# Mutating a minibinder against ubiquitin-conjugating enzyme E2 C

Target, ubiquitin-conjugating enzyme E2 C: MASQNRDPAAASVAAARKGAEPSRGAARGPVGKRLQQELMTLVMSGDKGISAFPESDNLFKWVGTIHGAAGTVYEDLRYKLSLEFPSGYPYNAPTVKFLTPCYHPNVDTQGNICLDILKNKWSALYDVRTILLSIQSLLGEPNTDSPLNTHAAELWKNPTAFKKYLQETYSKQVSSQDP

Starting binder: QNESREEERERILEHLEELQERLDRKLERRRKNPPEGPEGREHLENLEELREELEEEIEKFKRQREQ

Predicted starting complex, target first:
């Protein structure tokens, strides 16, 4: 009987239940320590246009901010995202969604994001910084082969029209939500 | 089972304040010995912006604690 957790991958999967919320004491455990280190790494790296911080009473739920990169149609736009870390983090991917409505070929109306590293290509070596940089890159380089938003994927073919529609919808949707 | 939401808030706030101290030391060193070139100046600008965001987050935590 190999019940001793000699296989680190199997032991990590057995200790991590997908989708389960961490217990109240988990912030002192290894996942919480890792999240504190990930926050330190993110802040001290100084990457342009990304940041995230935990909610005041929950280390396992963060709000991230992504600014669209210069030279893309998302330039000067700002998006808030939620990041929710399951008890099996980092072996299970976090749930990441746009809180700010985002018109994009790989984002749906509920803020769900189609990005491989958040799903079947997740790796325990990725961290919050990697996630935010990847989403920022996705904004300017969508995958139009299998879109979540077919209207956005089709309009992407005409960048001037895309940018106009994007700015109109951002102005309407975000001004109604942004304090 | 007994860690309250208040205890978790205080732990997170203490961590944010530690980050602020570390970032302030890094910024002070960079201002005294500025990196040359546009890459270094951009990185310093990014750190300054993050410092402002961190300060806002700390203030939010303190307001919630006072409630």
């Amino acid at each position: 009987m190999a019940s001793q957790n000699r296989d680190p991958a199997a032991a990590s999967v057995a200790a991590a239940r997908k989708g389960a919320e961490p217990s109240r004491g988990a912030a002192r455990g290894p996942v919480g320590k890792r999240l504190q280190q990930e926050l330190m790494t993110l802040v001290m790296s100084g990457d342009k246009g990304i940041s995230a911080f935990p909610e005041s009473d929950n280390l396992f739920k963060w709000v991230g901010t992504i600014h669209g990169a210069a030279g893309t149609v998302y330039e000067d736009l700002r998006y808030k995202l939620s990041l929710e870390f399951p008890s099996g983090y980092p072996y299970n991917a976090p749930t990441v969604k746009f809180l700010t409505p985002c018109y994009h070929p790989n984002v749906d109306t509920q803020g769900n994001i189609c990005l491989d590293i958040l799903k079947n290509k997740w790796s325990a070596l990725y961290d919050v910084r990697t996630i935010l940089l990847s989403i920022q890159s996705l904004l300017g380089e969508p995958n139009t082969d299998s879109p979540l938003n077919t209207h956005a994927a089709e309009l992407w073919k005409n960048p001037t029209a895309f940018k106009k529609y994007l700015q109109e919808t951002y102005s309407k949707q975000v001004s109604s939500q942004d304090p | 089972q007994n860690e309250s939401r208040e205890e978790e808030r205080e732990r997170i706030l203490e961590h944010l304040e530690e980050l602020q101290e570390r970032l302030d030391r890094k910024l002070e060193r960079r201002r005294k010995n500025p990196p040359e070139g546009p890459e270094g100046r951009e990185h310093l600008e990014n750190l300054e912006e993050l410092r402002e965001e961190l300060e806002e987050e700390i203030e939010k935590f303190k307001r919630q604690r006072e409630q």

All structures and effects on binding described here come from computation rather than experiment.

## Glutamine 1 to serine, glutamate 8 to methionine

Problem: How does the binder fare with serine at its tip and methionine in its first helix?

Solution: The pair brings a large predicted gain and becomes the best design so far. Position 1 makes no steady contact either way. Glu8 lay against target Asp57 and hydrogen-bonded to the Leu59 backbone; Met8 gives up that bond but packs against Ala27, Asp57 and Leu59. A hydrophobic chain probably suits this spot, although the mutations are not separated.

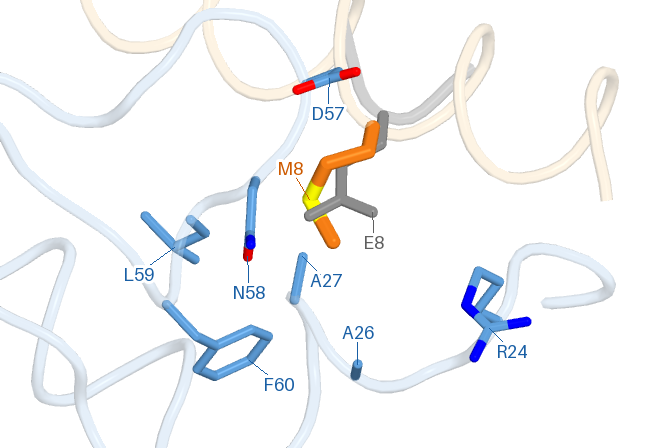
Glutamate 8 to methionine near target Ala27, Asp57 and Leu59, with the old side chain gray, the new orange and the target blue. In every panel, a dashed line is a polar contact in that particular model; only those that persist from model to model count as bonds in the text.

## Methionine 8 to lysine

Problem: What if binder position 8 carries a positive charge?

Solution: Predicted affinity decreases sharply, so Met8 stays. Lysine keeps contact with target Asp57 but loses Ala27 and Leu59, and binder Arg9 loses its salt bridge to Asp57. Hydrophobic packing seems to matter more here than charge of either sign.

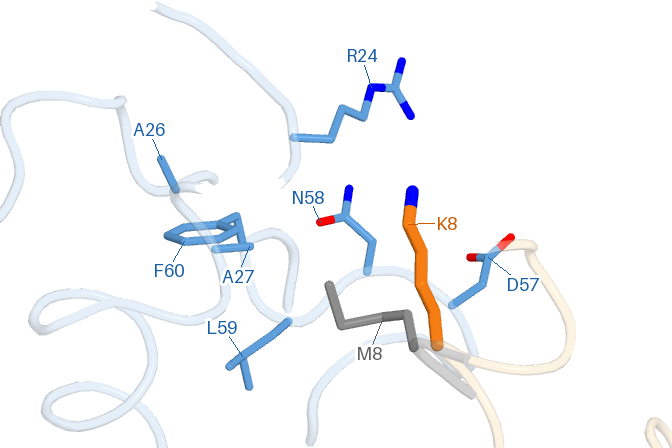
Methionine 8 to lysine near target Ala27, Asp57 and Leu59.

## Leucine 19 to tyrosine, phenylalanine 61 to leucine

Problem: What follows from enlarging one binder side chain and shrinking another?

Solution: This variant is a far poorer predicted binder and is dropped. Leu19 rested on target Leu39 and Met40, and Phe61 on Glu55 and Ser56. No reliable pose emerges, so crowding by tyrosine and lost aromatic packing are only possibilities.

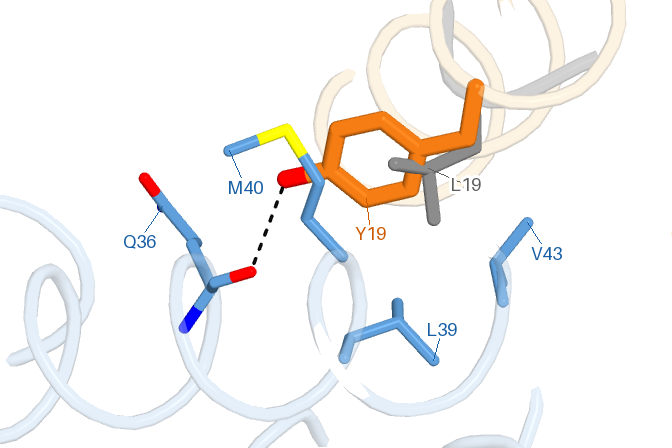
Leucine 19 to tyrosine near target Leu39, Met40 and Val43.

## Leucine 19 to methionine, leucine 47 to isoleucine

Problem: How do similarly sized substitutes perform, one in each binder helix?

Solution: They are predicted to destabilize the complex greatly, and both leucines stay. Leu19 met target Leu39 and Met40, while Leu47 met Gly46. Shape may matter as well as hydrophobicity, but with the variant's placement uncertain, neither mutation can be singled out.

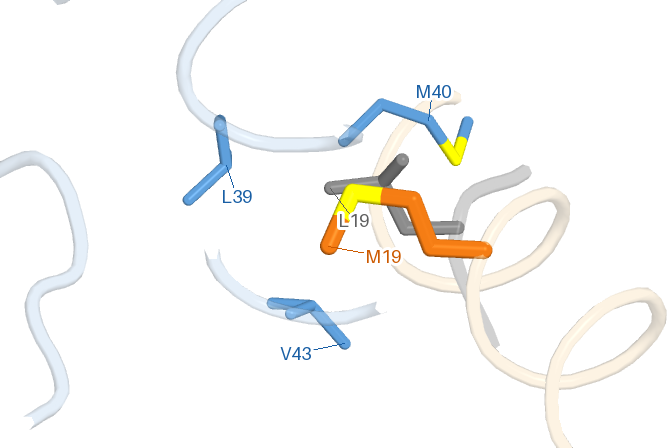
Leucine 19 to methionine near target Leu39, Met40 and Val43.

## Arginine 5 to asparagine, histidine 43 to leucine

Problem: What do these mutations, near the start of each binder helix, do?

Solution: The pair is predicted to be harmless but is not adopted. Asn5 only grazes target Asp57, with which Arg5 formed a salt bridge, and Leu43 lies against Gly46 as histidine did. Binder Arg9, which gains contact with target Ser56, may compensate.

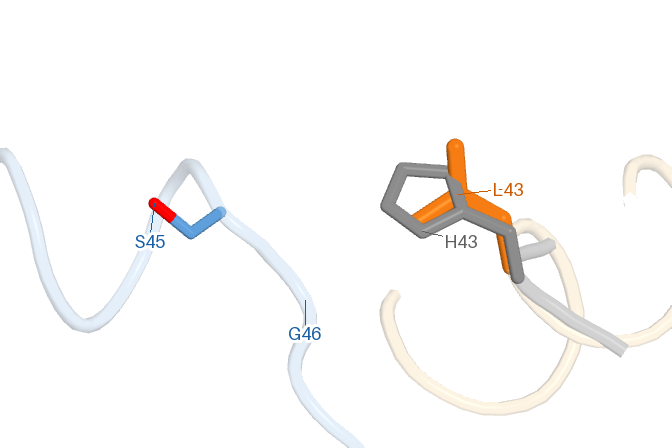
Histidine 43 to leucine beside target Ser45 and Gly46.

## Isoleucine 12 to valine, leucine 23 to tyrosine

Problem: How does the binder's first helix respond to these changes in size?

Solution: The result is a large predicted loss, and the variant is discarded. Ile12 fitted against target Asp57, Asn58 and Leu59, and Leu23 against Met44. Valine might leave a gap or tyrosine might crowd; there is no dependable pose to tell.

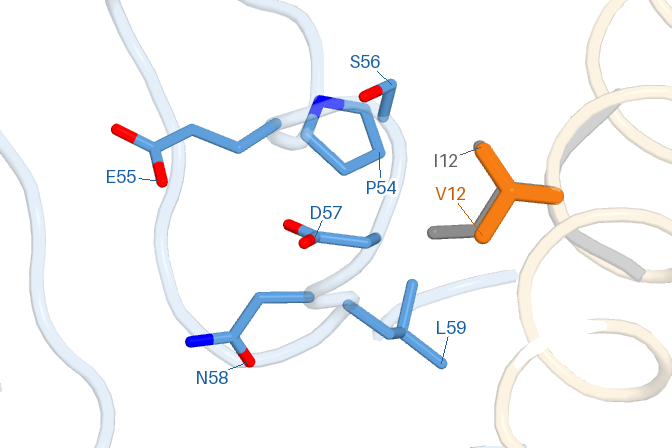
Isoleucine 12 to valine near target Asp57, Asn58 and Leu59, with the variant laid onto the earlier pose.

## Asparagine 46 to glutamate, leucine 54 to tryptophan

Problem: What happens when the binder's second helix gains an acid and a large ring?

Solution: The combination is predicted to be very harmful and is left behind. Asn46 hydrogen-bonded to the target Gly46 backbone and touched Lys48, while Leu54 met Phe53. Glutamate cannot donate a hydrogen bond as asparagine can, and tryptophan needs room, but the complex is too uncertain to confirm either cause.

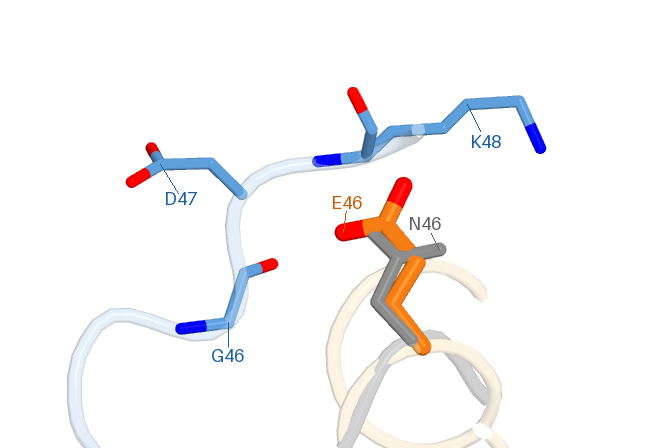
Asparagine 46 to glutamate near target Gly46, Asp47 and Lys48, with the variant laid onto the earlier pose.

## Histidine 15 to leucine

Problem: What does a nonpolar residue do midway along the binder's first helix?

Solution: Predicted affinity increases, making this the best design so far. His15 touched target Gln36 and hydrogen-bonded to its backbone. Leucine loses the bond, keeps the packing and also reaches Leu39. The added hydrophobic contact apparently outweighs the polar one.

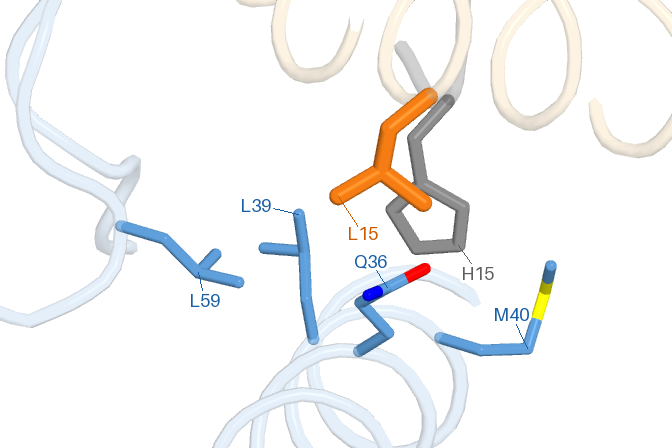
Histidine 15 to leucine near target Gln36 and Leu39.

## Glutamate 53 to arginine

Problem: What does reversing this charge in the binder's second helix do?

Solution: It is predicted to destabilize the complex, so Glu53 remains. Both residues lie against target Phe53, but only glutamate hydrogen-bonds to Ser51, suggesting that an acceptor is useful here. Binder Leu50 also loses contact with target Val43.

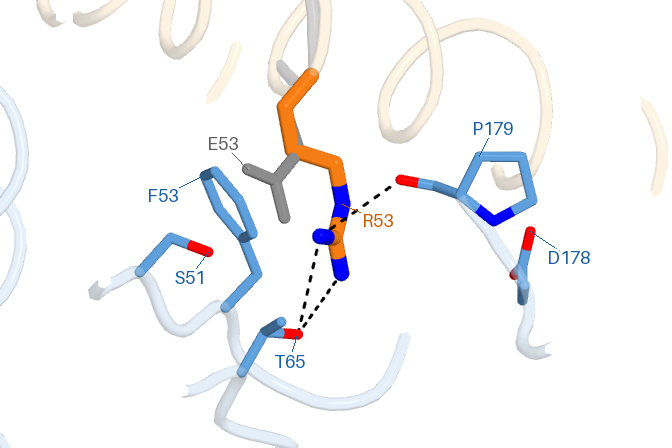
Glutamate 53 to arginine near target Ser51 and Phe53.

## Serine 4 to glutamate, glutamate 7 to phenylalanine

Problem: How do these mutations near the binder's N terminus affect the complex?

Solution: Predicted affinity is essentially unchanged, and neither is kept. Ser4 only brushed target Arg24, and Glu7, Glu4 and Phe7 have no lasting target contact, which probably explains the indifference.

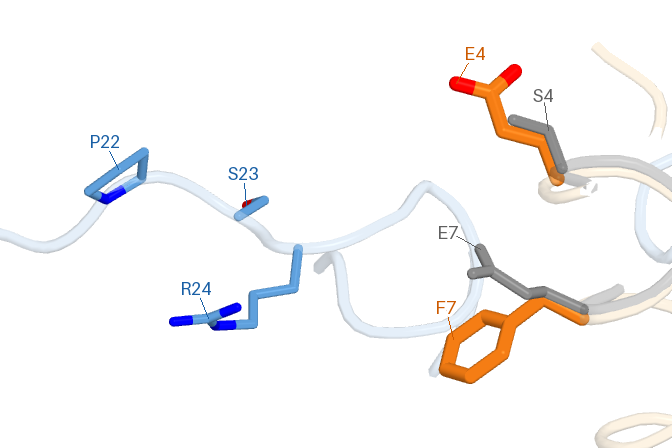
Serine 4 to glutamate and glutamate 7 to phenylalanine, with target Pro22, Ser23 and Arg24.

## Arginine 5 to tyrosine, arginine 9 to leucine

Problem: What if both of these binder arginines become neutral?

Solution: A large predicted loss follows, so both stay. Each formed a salt bridge with target Asp57; Tyr5 scarcely reaches it, and Leu9 meets Ser56 instead. Binder Ile12 and Asn46 also lose packing. Since an earlier variant tolerated losing Arg5, Asp57 may need at least one positive partner.

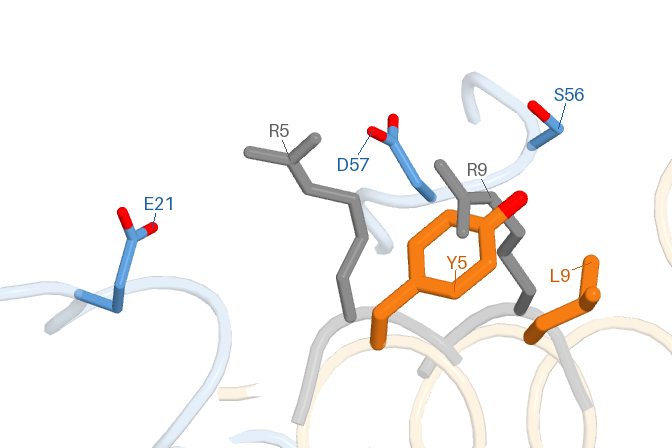
Arginine 5 to tyrosine and arginine 9 to leucine near target Ser56 and Asp57.

## Glutamate 42 to methionine, leucine 54 to phenylalanine

Problem: How do these hydrophobic replacements fare in the binder's second helix?

Solution: They make a much poorer predicted binder and are set aside. Met42 loses glutamate's salt bridge to target Lys48 and finds no steady partner. Phe54 keeps leucine's contact with target Phe53 and adds Val43. The lost bridge could be responsible, but so could bulk at position 54, which the tryptophan variant shared.

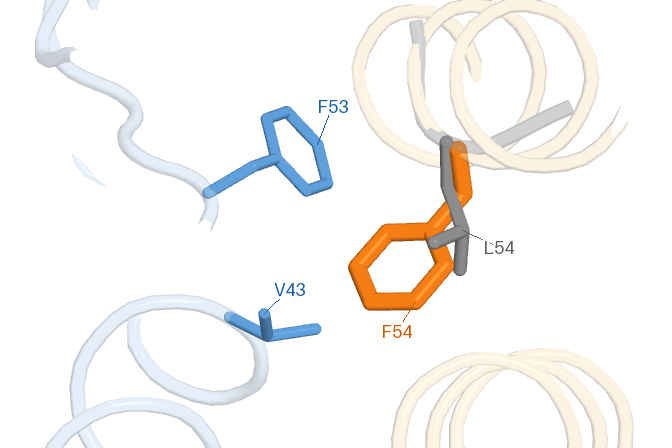
Leucine 54 to phenylalanine near target Val43 and Phe53.

## Leucine 15 to glutamine, leucine 23 to isoleucine

Problem: What happens when one binder leucine turns polar and another changes its branching?

Solution: Predicted affinity decreases steeply, and both leucines are retained. Gln15 still touches target Gln36 and Leu39 and adds a hydrogen bond to the Gln36 backbone, as histidine had. Ile23 largely loses leucine's contact with Met44, and binder Leu50 shifts from target Val43 to Gly46. Weaker hydrophobic packing at either mutated position could explain this.

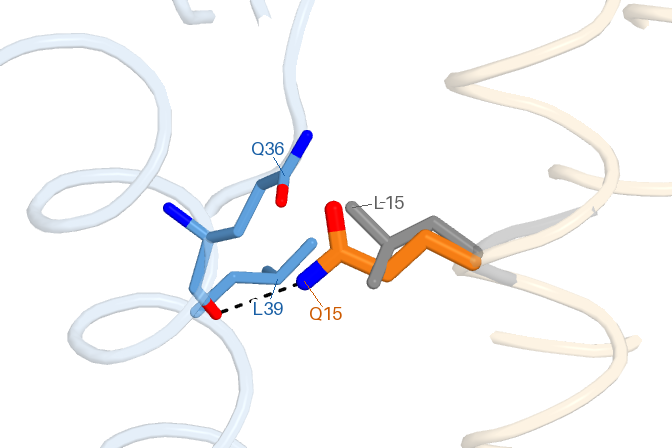
Leucine 15 to glutamine near target Gln36 and Leu39, with the old binder laid onto the new pose.

## Histidine 43 to asparagine, leucine 50 to methionine

Problem: What do a small amide and a flexible chain do in the binder's second helix?

Solution: Together they are predicted to stabilize the complex, giving the best design so far. His43 hydrogen-bonded to the target Ser45 backbone; Asn43 bonds to the backbones of both Ser45 and Gly46. Met50 keeps leucine's contact with Val43 and adds Ser51. Binder Asn46 and Leu47 also gain contacts, with target Asp47 and Met44 respectively. The helix seems to sit more snugly, though neither mutation can be credited alone.

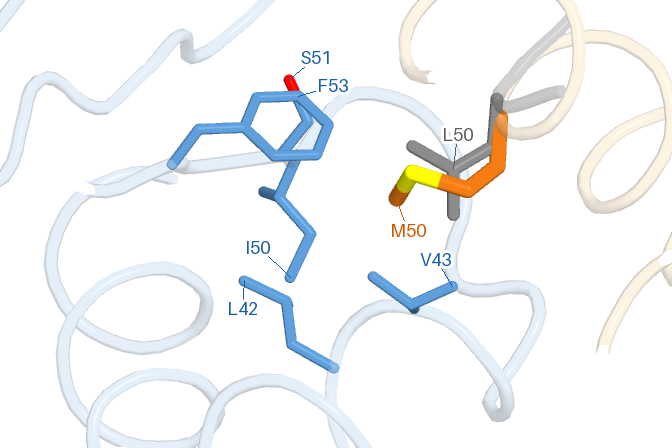
Leucine 50 to methionine near target Val43, Ser51 and Phe53.

## Serine 4 to glutamate, arginine 11 to valine

Problem: What follows from making the binder's first helix more negative?

Solution: The pair is predicted to be neutral and is not carried forward. Unlike serine, Glu4 engages target Pro22 and Ser23, the latter through a backbone hydrogen bond. Val11 trades arginine's hydrogen bond to Gln36 for packing against Arg24. These contacts may offset one another or matter little.

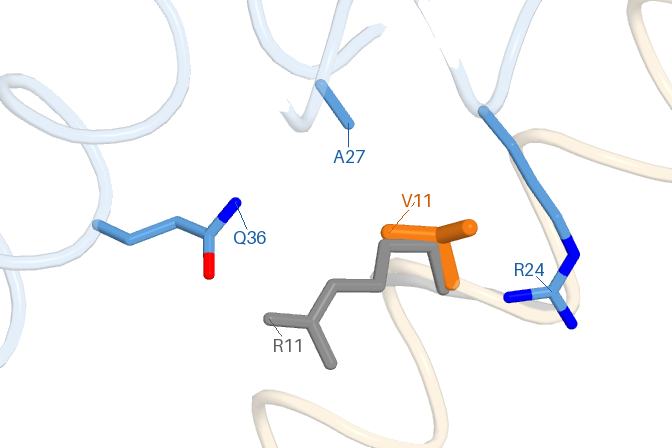
Arginine 11 to valine near target Arg24, Ala27 and Gln36.

## Glutamate 7 to tyrosine, isoleucine 12 to phenylalanine

Problem: How does the binder's first helix fare with two aromatic rings added?

Solution: They are predicted to be very harmful and are not kept. Tyr7 gains packing and a hydrogen bond with target Arg28, and Phe12 swaps isoleucine's Pro54 contact for Ser56. However, binder Arg5, Met8 and Arg9 all stop packing against target Asp57. The larger residue at position 12 may wedge the helix away, although Tyr7 could contribute.

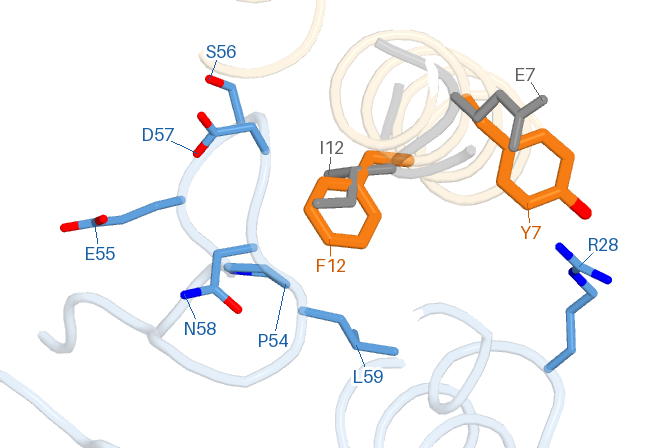
Glutamate 7 to tyrosine and isoleucine 12 to phenylalanine, with target Arg28 and the Pro54 to Leu59 stretch.

## Arginine 11 to glutamine

Problem: What does a neutral polar residue do at binder position 11?

Solution: The mutation is predicted to be harmless, with no gain, so Arg11 stays. A hydrogen bond to the target Arg24 backbone replaces the one to Gln36. Taken with the valine variant, this suggests a tolerant position.

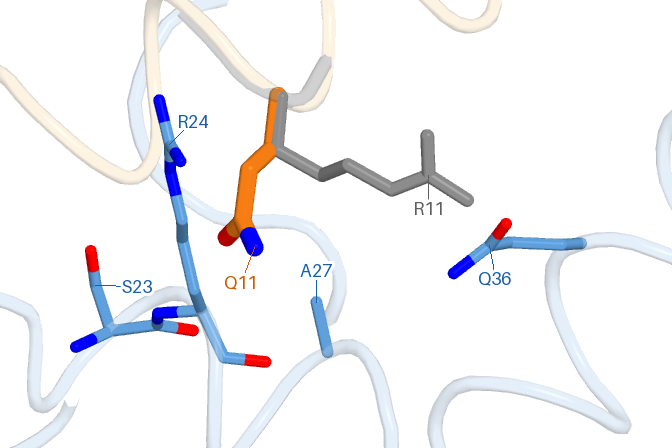
Arginine 11 to glutamine near target Arg24 and Gln36.

## The overall best design

The best design carries glutamine 1 to serine, glutamate 8 to methionine, histidine 15 to leucine, histidine 43 to asparagine and leucine 50 to methionine. It is a far better predicted binder than the start, with a confidently modelled interface.

Final binder: SNESREEMRERILELLEELQERLDRKLERRRKNPPEGPEGRENLENLEEMREELEEEIEKFKRQREQ

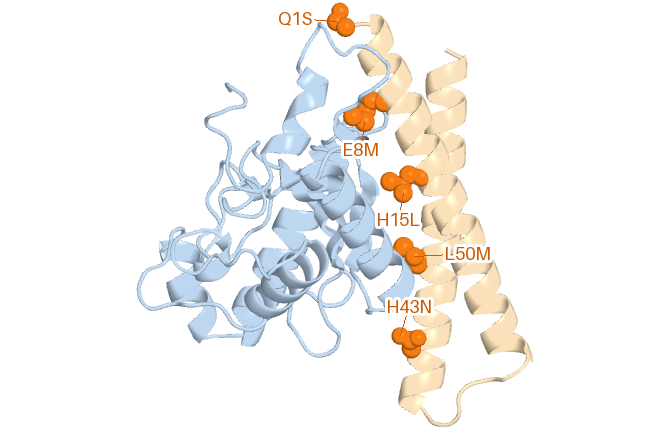
The final complex, with the target pale blue, the binder pale orange and the changed side chains as orange spheres.

## What this target wants

Along the binder's first helix, the predictions favor nonaromatic hydrophobic side chains: Met8 and Ile12 around target Leu59, and leucines 15, 19 and 23 along target Leu39, Met40 and Met44. They also favor a positive partner for target Asp57, supplied by binder Arg9 and Arg5.

On the second helix, they favor binder Asn43 and Asn46 bonding to the target's Ser45 and Gly46 backbone, Met50 against target Val43, Glu53 bonding to target Ser51, and Leu54 against target Phe53. Binder positions 4, 7 and 11 appear more forgiving.

The predictions disfavor charge at binder position 8, arginine at 53 and removing both arginines at 5 and 9. Aromatics at 12, 19, 23 and 54 also look risky, as do subtler swaps of the packed leucines at 19, 23 and 47 and the loss of Glu42, though all of these were tested only in pairs.